The target is an IPExxxVDY family protein from Bacteroidota.

Target sequence: MNKKNIKVDFEYDYDFLLVGICTPLKEYTLSYLLNKQLQTSLKRSQKDVAMTFDDGLEKGKFSQYEFWDEQFQNQWYLIANTCKVLCAEEIQNQGTIFDGHTQNRKKVKKLIPENANTDYFLQIHGIFTEEAKLNLLKKIKNLERIVSAHFITIAELKSKENLII

Starting minibinder: GKSKAEEIAELQAEVRALFEQVQALKLELHRLGKDPNGSGEVMAELRRVKAELKAKKARLVALLQQ

Predicted structure:
């Protein structure tokens, strides 16, 4: 019986600050504006957040930007909540599709489906005072074309394991 | 021995490497699905590396406040 270790591990898995951002901006534009506003250097990561979906046949990659803040020893990630994946039906029927006359059909998948209206997550591994958190959120909200930005209570997410990156 | 500036630079590099190691171990633990047969060693290593990371960050903060 190992119940005491389970509680500690869950706390360590989710010890980051999470902001949900709703915006029509493309990820490269959002990262540029965030860098300017927050004095960060988010850059496109060499790898995406990869997921397979329930049937195992559908694989999605969610864009990731990253920045290590040497001054505060904080890791920042900007992660897209949306990706497009090939339909499982089209993957299984590749022979008929490859006759050169068919476009691949794609469907939209969410990294965190219970927050479907969120376009991007800003995930920050570091410790912030409450004042610093509020200032961060205010700066993000002041960007043009940001529809909304909110702190997310990670414990309430059913899909929170998908944020282990 | 080492100067204060050299110790700070070494600690900064160690903290970053330990953070990356923590992230890799968390991902491996998630991939294993918390199976007791495969995850116990990964969980133990994660605890050790997290403790080392905490200690090194604390030392770094102390040096930067001097």
């Amino acid at each position: 019986m190992n119940k005491k270790n389970i509680k500690v591990d869950f706390e360590y898995d989710y010890d980051f600050l999470l902001v949900g951002i709703c915006t029509p901006l493309k990820e490269y534009t959002l990262s540029y504006l965030l860098n300017k506003q927050l004095q960060t250097s988010l850059k496109r990561s060499q790898k995406d957040v990869a997921m397979t979906f329930d049937d195992g046949l559908e694989k999605g990659k969610f864009s990731q930007y990253e920045f290590w803040d040497e001054q505060f020893q904080n890791q920042w990630y900007l992660i897209a909540n949306t990706c497009k994946v090939l339909c499982a039906e089209e993957i299984q029927n590749q022979g008929t599709i490859f006759d050169g006359h068919t476009q691949n059909r794609k469907k939209v998948k969410k990294l965190i489906p219970e927050n479907a209206n969120t376009d991007y997550f800003l995930q920050i591994h570091g410790i912030f005072t409450e004042e610093a958190k509020l200032n961060l959120l205010k700066k993000i909200k002041n960007l043009e074309r940001i529809v909304s930005a909110h702190f997310i209570t990670i414990a309430e997410l059913k899909s929170k394991e998908n944020l282990i990156i | 021995g080492k100067s204060k500036a050299e110790e700070i630079a070494e600690l900064q590099a160690e903290v970053r490497a330990l953070f990356e190691q923590v992230q890799a171990l968390k991902l491996e633990l998630h991939r294993l699905g918390k199976d007791p047969n495969g995850s116990g060693e990964v969980m133990a290593e994660l605890r050790r590396v997290k403790a080392e990371l905490k200690a090194k960050k604390a030392r770094l903060v102390a040096l930067l406040q001097q």

All structures, and every gain, loss or tie described here, are computed estimates rather than measurements.

## Step 1: L60I

L60, in the binder's second helix, rests against target Q73. Changing it to isoleucine is predicted to be neutral, so the starting design stays. I60 only grazes Q73, which suggests that this contact contributes little.

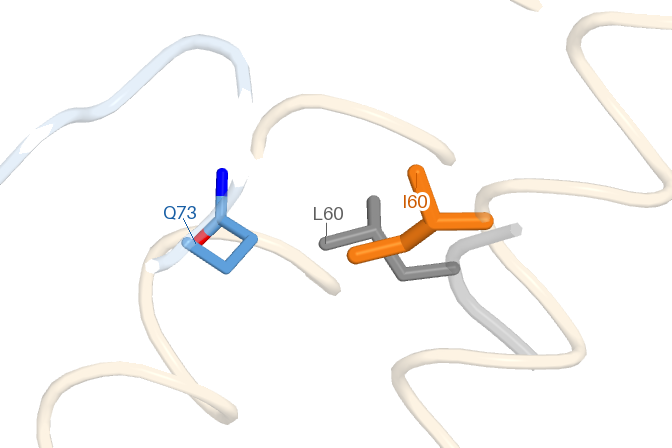
L60I beside target Q73, with the old side chain gray, the new one orange and target residues blue. These views use one predicted model apiece and draw its polar contacts as dashes; the text counts only contacts that most of the models share.

## Step 2: F19Q

F19, in the first helix, lies against target strand residues W68, Q75 and H125. Glutamine here gives a predicted loss and is discarded. Q19 hydrogen-bonds to the target's Q73 backbone, but the binder moves, and its V15 and R16 leave W68. A polar link probably cannot replace a ring covering this partly aromatic surface.

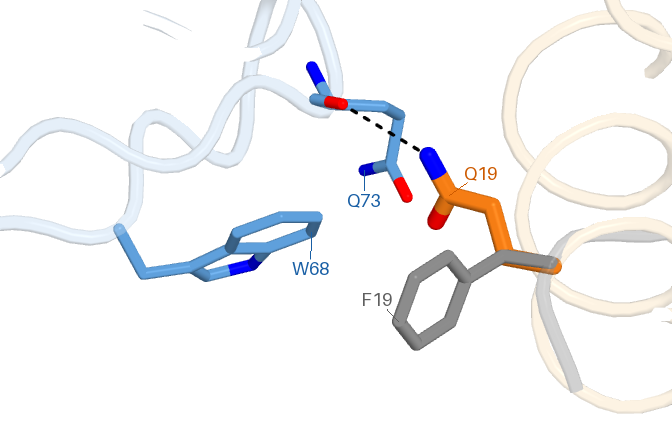
F19Q near target W68 and Q73, with the old binder laid onto the new pose.

## Step 3: Q12L/R16A

In the first helix, Q12 touches target E70 and R16 lies along target W68. The paired change brings a large predicted loss, and the binder can no longer be placed reliably. Removing polar groups near E70 or uncovering W68 could each be responsible.

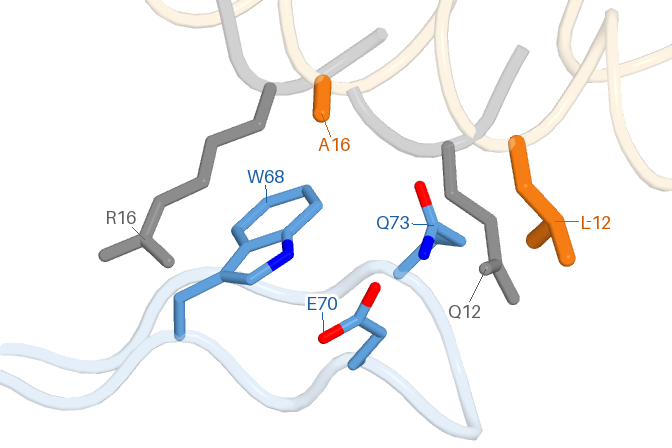
Q12L/R16A with target W68, E70 and Q73.

## Step 4: H30M

H30, late in the first helix, contacts target E161 and I164. Methionine yields a predicted gain, making this the best design so far. M30 keeps those partners and adds target Y12, which binder K26 also reaches as the binder repositions. A flexible, nonpolar side chain plausibly fits between Y12 and I164 better than histidine does.

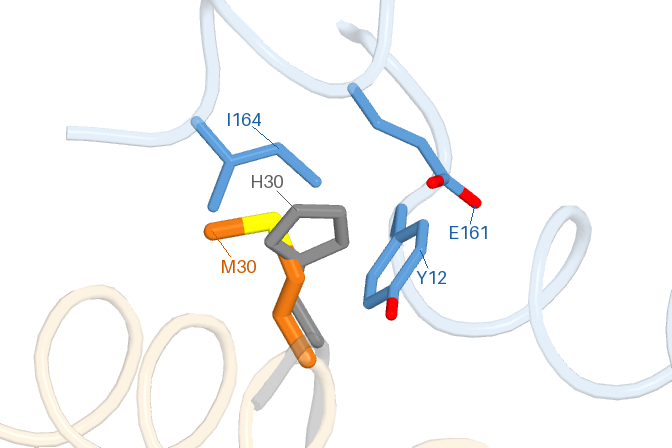
H30M among target Y12, E161 and I164.

## Step 5: M43F/L46M/K50E

These second-helix positions face the target's N-terminal stretch. M43 touches K7 and E11, L46 touches E11, and K50 forms salt bridges with E11 and D13 plus a hydrogen bond to the E11 backbone. A large loss is predicted. F43 meets target F10 and M46 meets Y12, while E50 merely brushes Y12. Reversing a charge beside acidic residues is the likeliest cause, though it is not isolated.

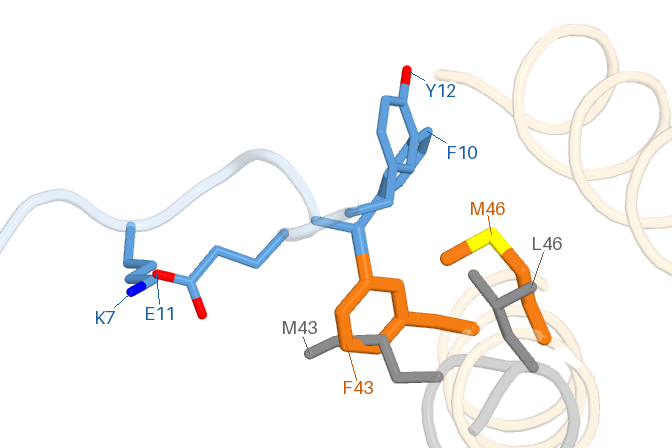
M43F/L46M with target K7, F10, E11 and Y12.

## Step 6: K26H/L27I/L29H

On the first helix, K26 contacts target Y12 and I164 and pairs with D13. L27 touches target I164 and I165, and L29 touches V8 and Y12. The prediction is essentially unchanged, so the changes are not kept. H26 retains I164, I27 has no lasting partner, and H29 skims target F10. New contacts in the shifted pose, including binder L46 with target Y12, may offset those lost.

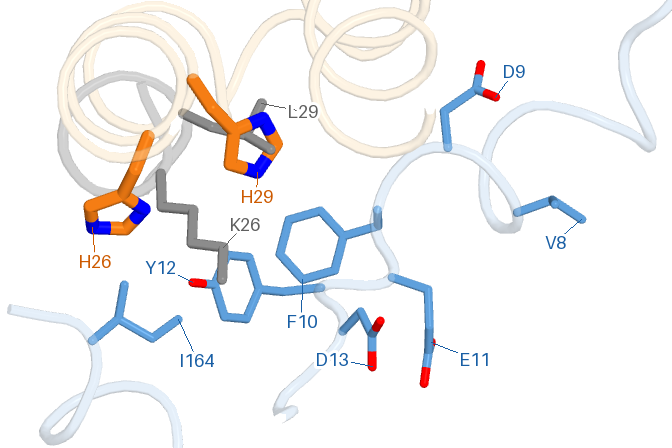
K26H/L29H with target V8 through D13 and I164.

## Step 7: F19Q/P36Y/K50H

F19 covers target W68, Q75 and H125, loop residue P36 grazes target K4, and K50 pairs with target E11 and D13. The result is a large predicted loss, with no dependable binding arrangement. F19Q is already unfavorable alone, and giving up the lysine's charge may compound the damage.

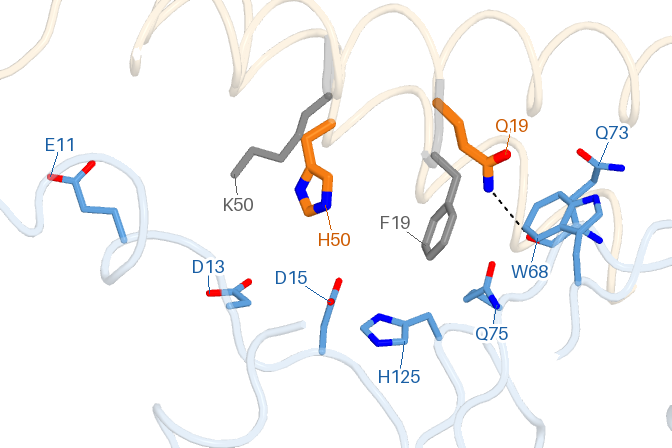
F19Q/K50H with target residues including E11, D13, W68, Q75 and H125.

## Step 8: R16Y/R47Q/K50M

R16 lies on target W68, while second-helix R47 forms a salt bridge with target E11, and K50 with E11 and D13. This combination also produces a large predicted loss and an uncertain placement. Every change removes a positive charge, which probably suits this acidic surface poorly.

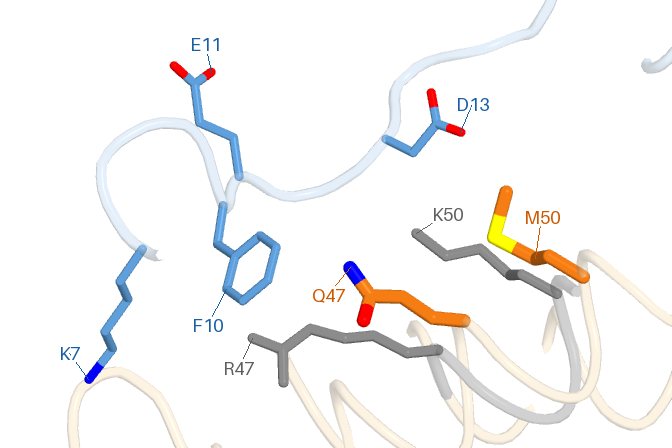
R47Q/K50M near target K7, F10, E11 and D13.

## Step 9: M30F/M43R

M30 sits against target Y12, E161 and I164, and M43 against target K7 and E11. The pair registers a large predicted loss. Yet F30 keeps its partners and adds a backbone hydrogen bond with Y12, and R43 gains a salt bridge to target D9. Binder K26, L27 and L29 each lose a contact, perhaps through crowding, but the contacts do not explain so steep a fall.

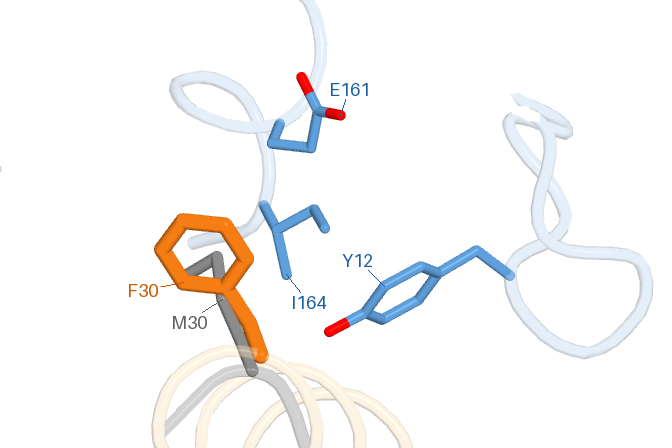
M30F among target Y12, E161 and I164.

## Step 10: E28R/K57Y

First-helix E28 has no regular partner, and second-helix K57 only just reaches target Q73. The predicted loss is large. R28 remains unengaged, while Y57 hydrogen-bonds to target N74 and leans on I127. The binder shifts, and its K26 loses its links to the target's Y12 backbone and D13. Tyrosine's new contacts may come at the expense of the overall fit, though E28R could also matter.

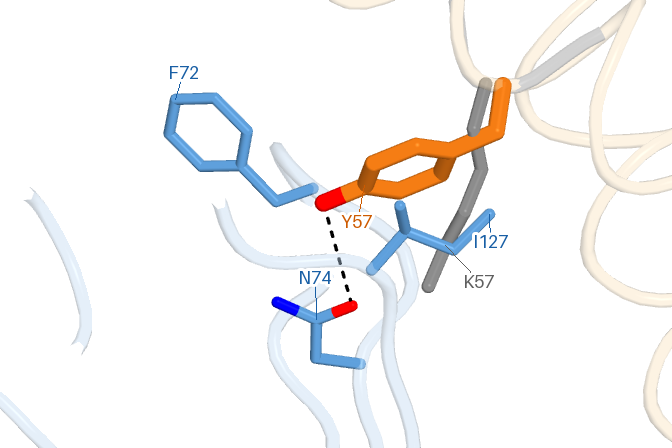
K57Y near target F72, N74 and I127, with the old binder laid onto the new pose.

## Step 11: P36K

P36, in the loop between the binder's helices, has only a glancing contact with target K4. Lysine leads to a predicted loss. K36 finds no stable partner, and binder K26, L29 and L46 lose packing against target Y12, V8 and E11, respectively. Proline's rigidity may help hold the helices in position.

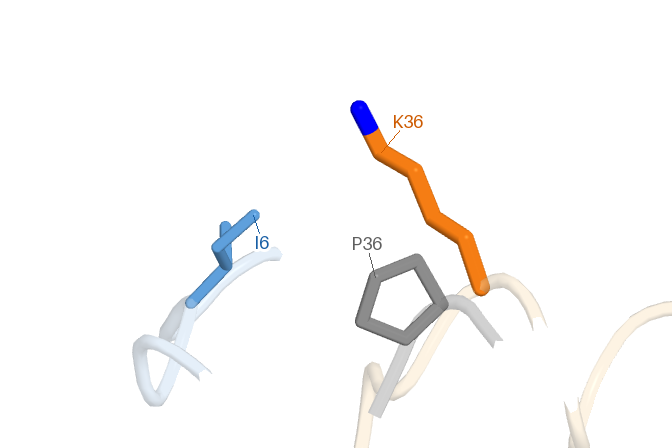
P36K near target I6, with the old binder laid onto the new pose.

## Step 12: K50R

K50 pairs with target E11 and D13 and bonds to the E11 backbone. Arginine comes out as a predicted tie, leaving the H30M design in place. In a shifted pose, R50 hydrogen-bonds to target Y12 and the D13 backbone. It keeps the positive charge and appears to trade one set of polar contacts for another of similar value.

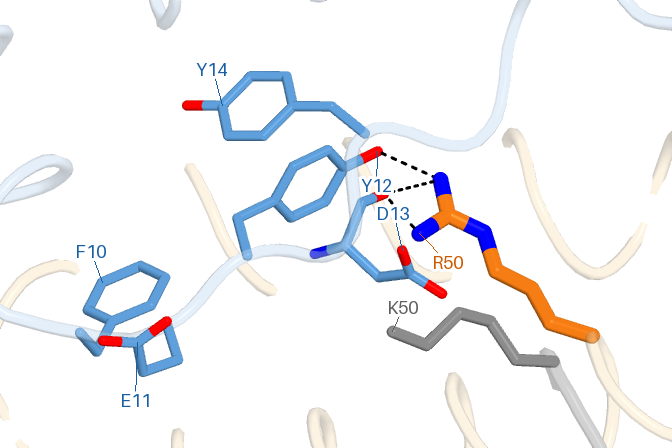
K50R beside target F10 through Y14.

## Step 13: V15I/K50R/K57R

First-helix V15 touches target W68 and Q73, K50 pairs with target E11 and D13, and K57 grazes target Q73. Together the changes give a predicted gain and become the best design so far.

I15 rests on Q73, and R50 again engages Y12 and D13. R57 hydrogen-bonds to the target backbone at Q73 and H125 and lies across G126 and I127. The binder moves, letting its Q23 and K26 bond to the target's I165 backbone. Since K50R alone is neutral, the gain probably involves the other changes. Arginine's reach and multiple hydrogen-bond donors make R57 a plausible, unproven contributor.

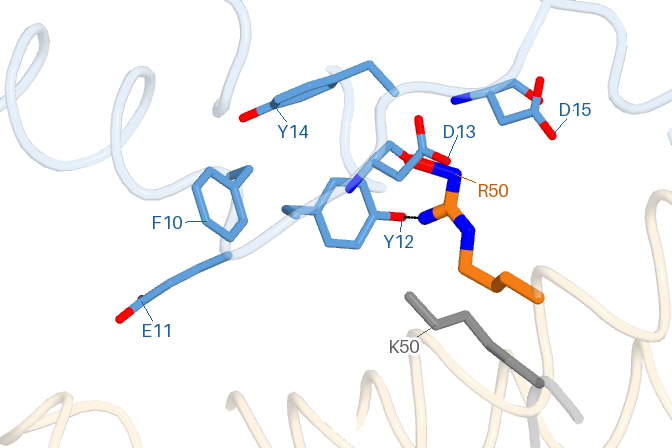
K50R beside target F10 through D15.

## Step 14: Q12N/F19M

Q12 now bonds to the target's Q71 backbone and touches Q73, while F19 still covers target W68, Q75 and H125. A large predicted loss follows, with no trustworthy placement. Asparagine may be too short for the backbone bond, and methionine lacks the flat ring, but their effects cannot be separated.

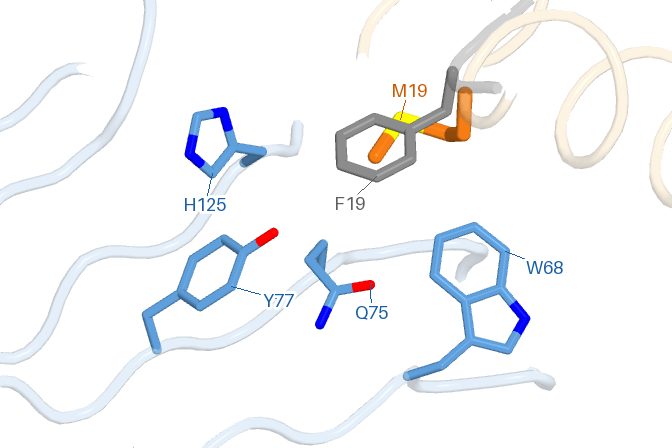
F19M facing target W68, Q75, Y77 and H125.

## Step 15: I15M/R16K

I15 contacts target Q73, and R16 lies on target W68 while forming a salt bridge with E70. These conservative changes amount to a predicted loss. M15 and K16 keep the same partners, but binder F19 and R57 both lose touch with target H125. The more flexible replacements may seat this region less precisely.

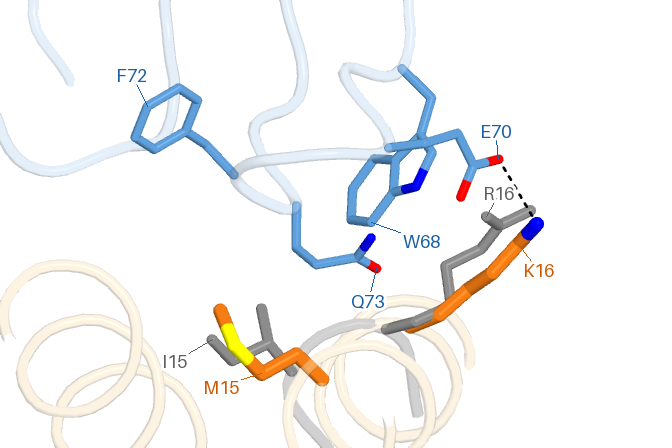
I15M/R16K with target W68, E70, F72 and Q73.

## Step 16: F19W/V22S

F19 sits on target W68, Q75 and H125, while nearby V22 makes no consistent target contact. The pair delivers a predicted gain and is kept. W19 covers the same residues and S22 stays unengaged. Elsewhere, binder R47 gains a salt bridge to target D13, and binder K54 meets target I127. The larger ring probably covers the patch more fully, although serine's share is untested.

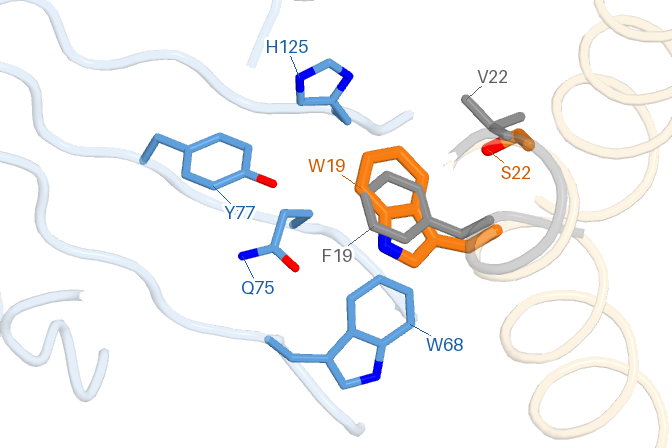
F19W/V22S with target W68, Q75, Y77 and H125.

## What the target favors

The best design overall comes from step 16 and carries V15I/F19W/V22S/H30M/K50R/K57R. It shows a large predicted gain over the start, with a confidently modelled interface.

Final sequence: GKSKAEEIAELQAEIRALWEQSQALKLELMRLGKDPNGSGEVMAELRRVRAELKAKRARLVALLQQ

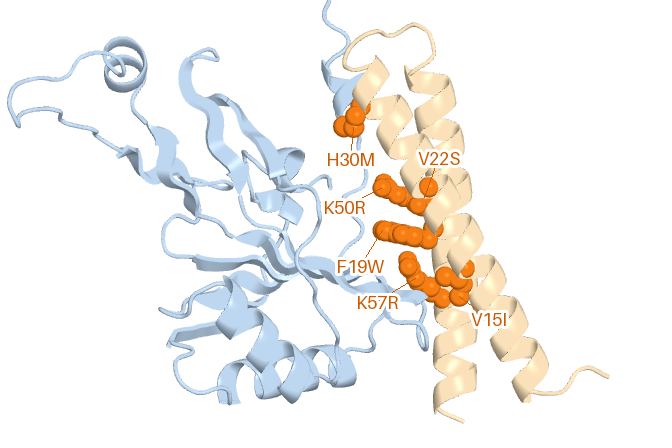
The final complex, with the target pale blue, the binder pale orange and side chains that differ from the start as orange spheres.

The predictions favor a large aromatic residue at binder position 19, over target W68, Q75 and H125. Around it, they favor Q12 reaching the target's Q71 backbone, I15 against Q73, and R16 spanning W68 and E70. On the second helix, R57 suits the target backbone at Q73 and H125, while nonpolar L60, V61 and L64 lie against target F72.

Near the target's acidic E11 and D13, the predictions favor positive side chains at binder positions 47 and 50, with lysine and arginine about equal at 50. Binder L29 and M43 flank target Y12, and K26 holds the C-terminal I164 and I165. Methionine is preferred to histidine at 30, although it is not among the final design's main contacts.

The predictions argue against removing the ring at 19, replacing the loop proline with lysine, or using combinations that strip positive charge from the binding face. Extra contacts at a changed residue are no guarantee of a gain, particularly when its neighbors lose theirs.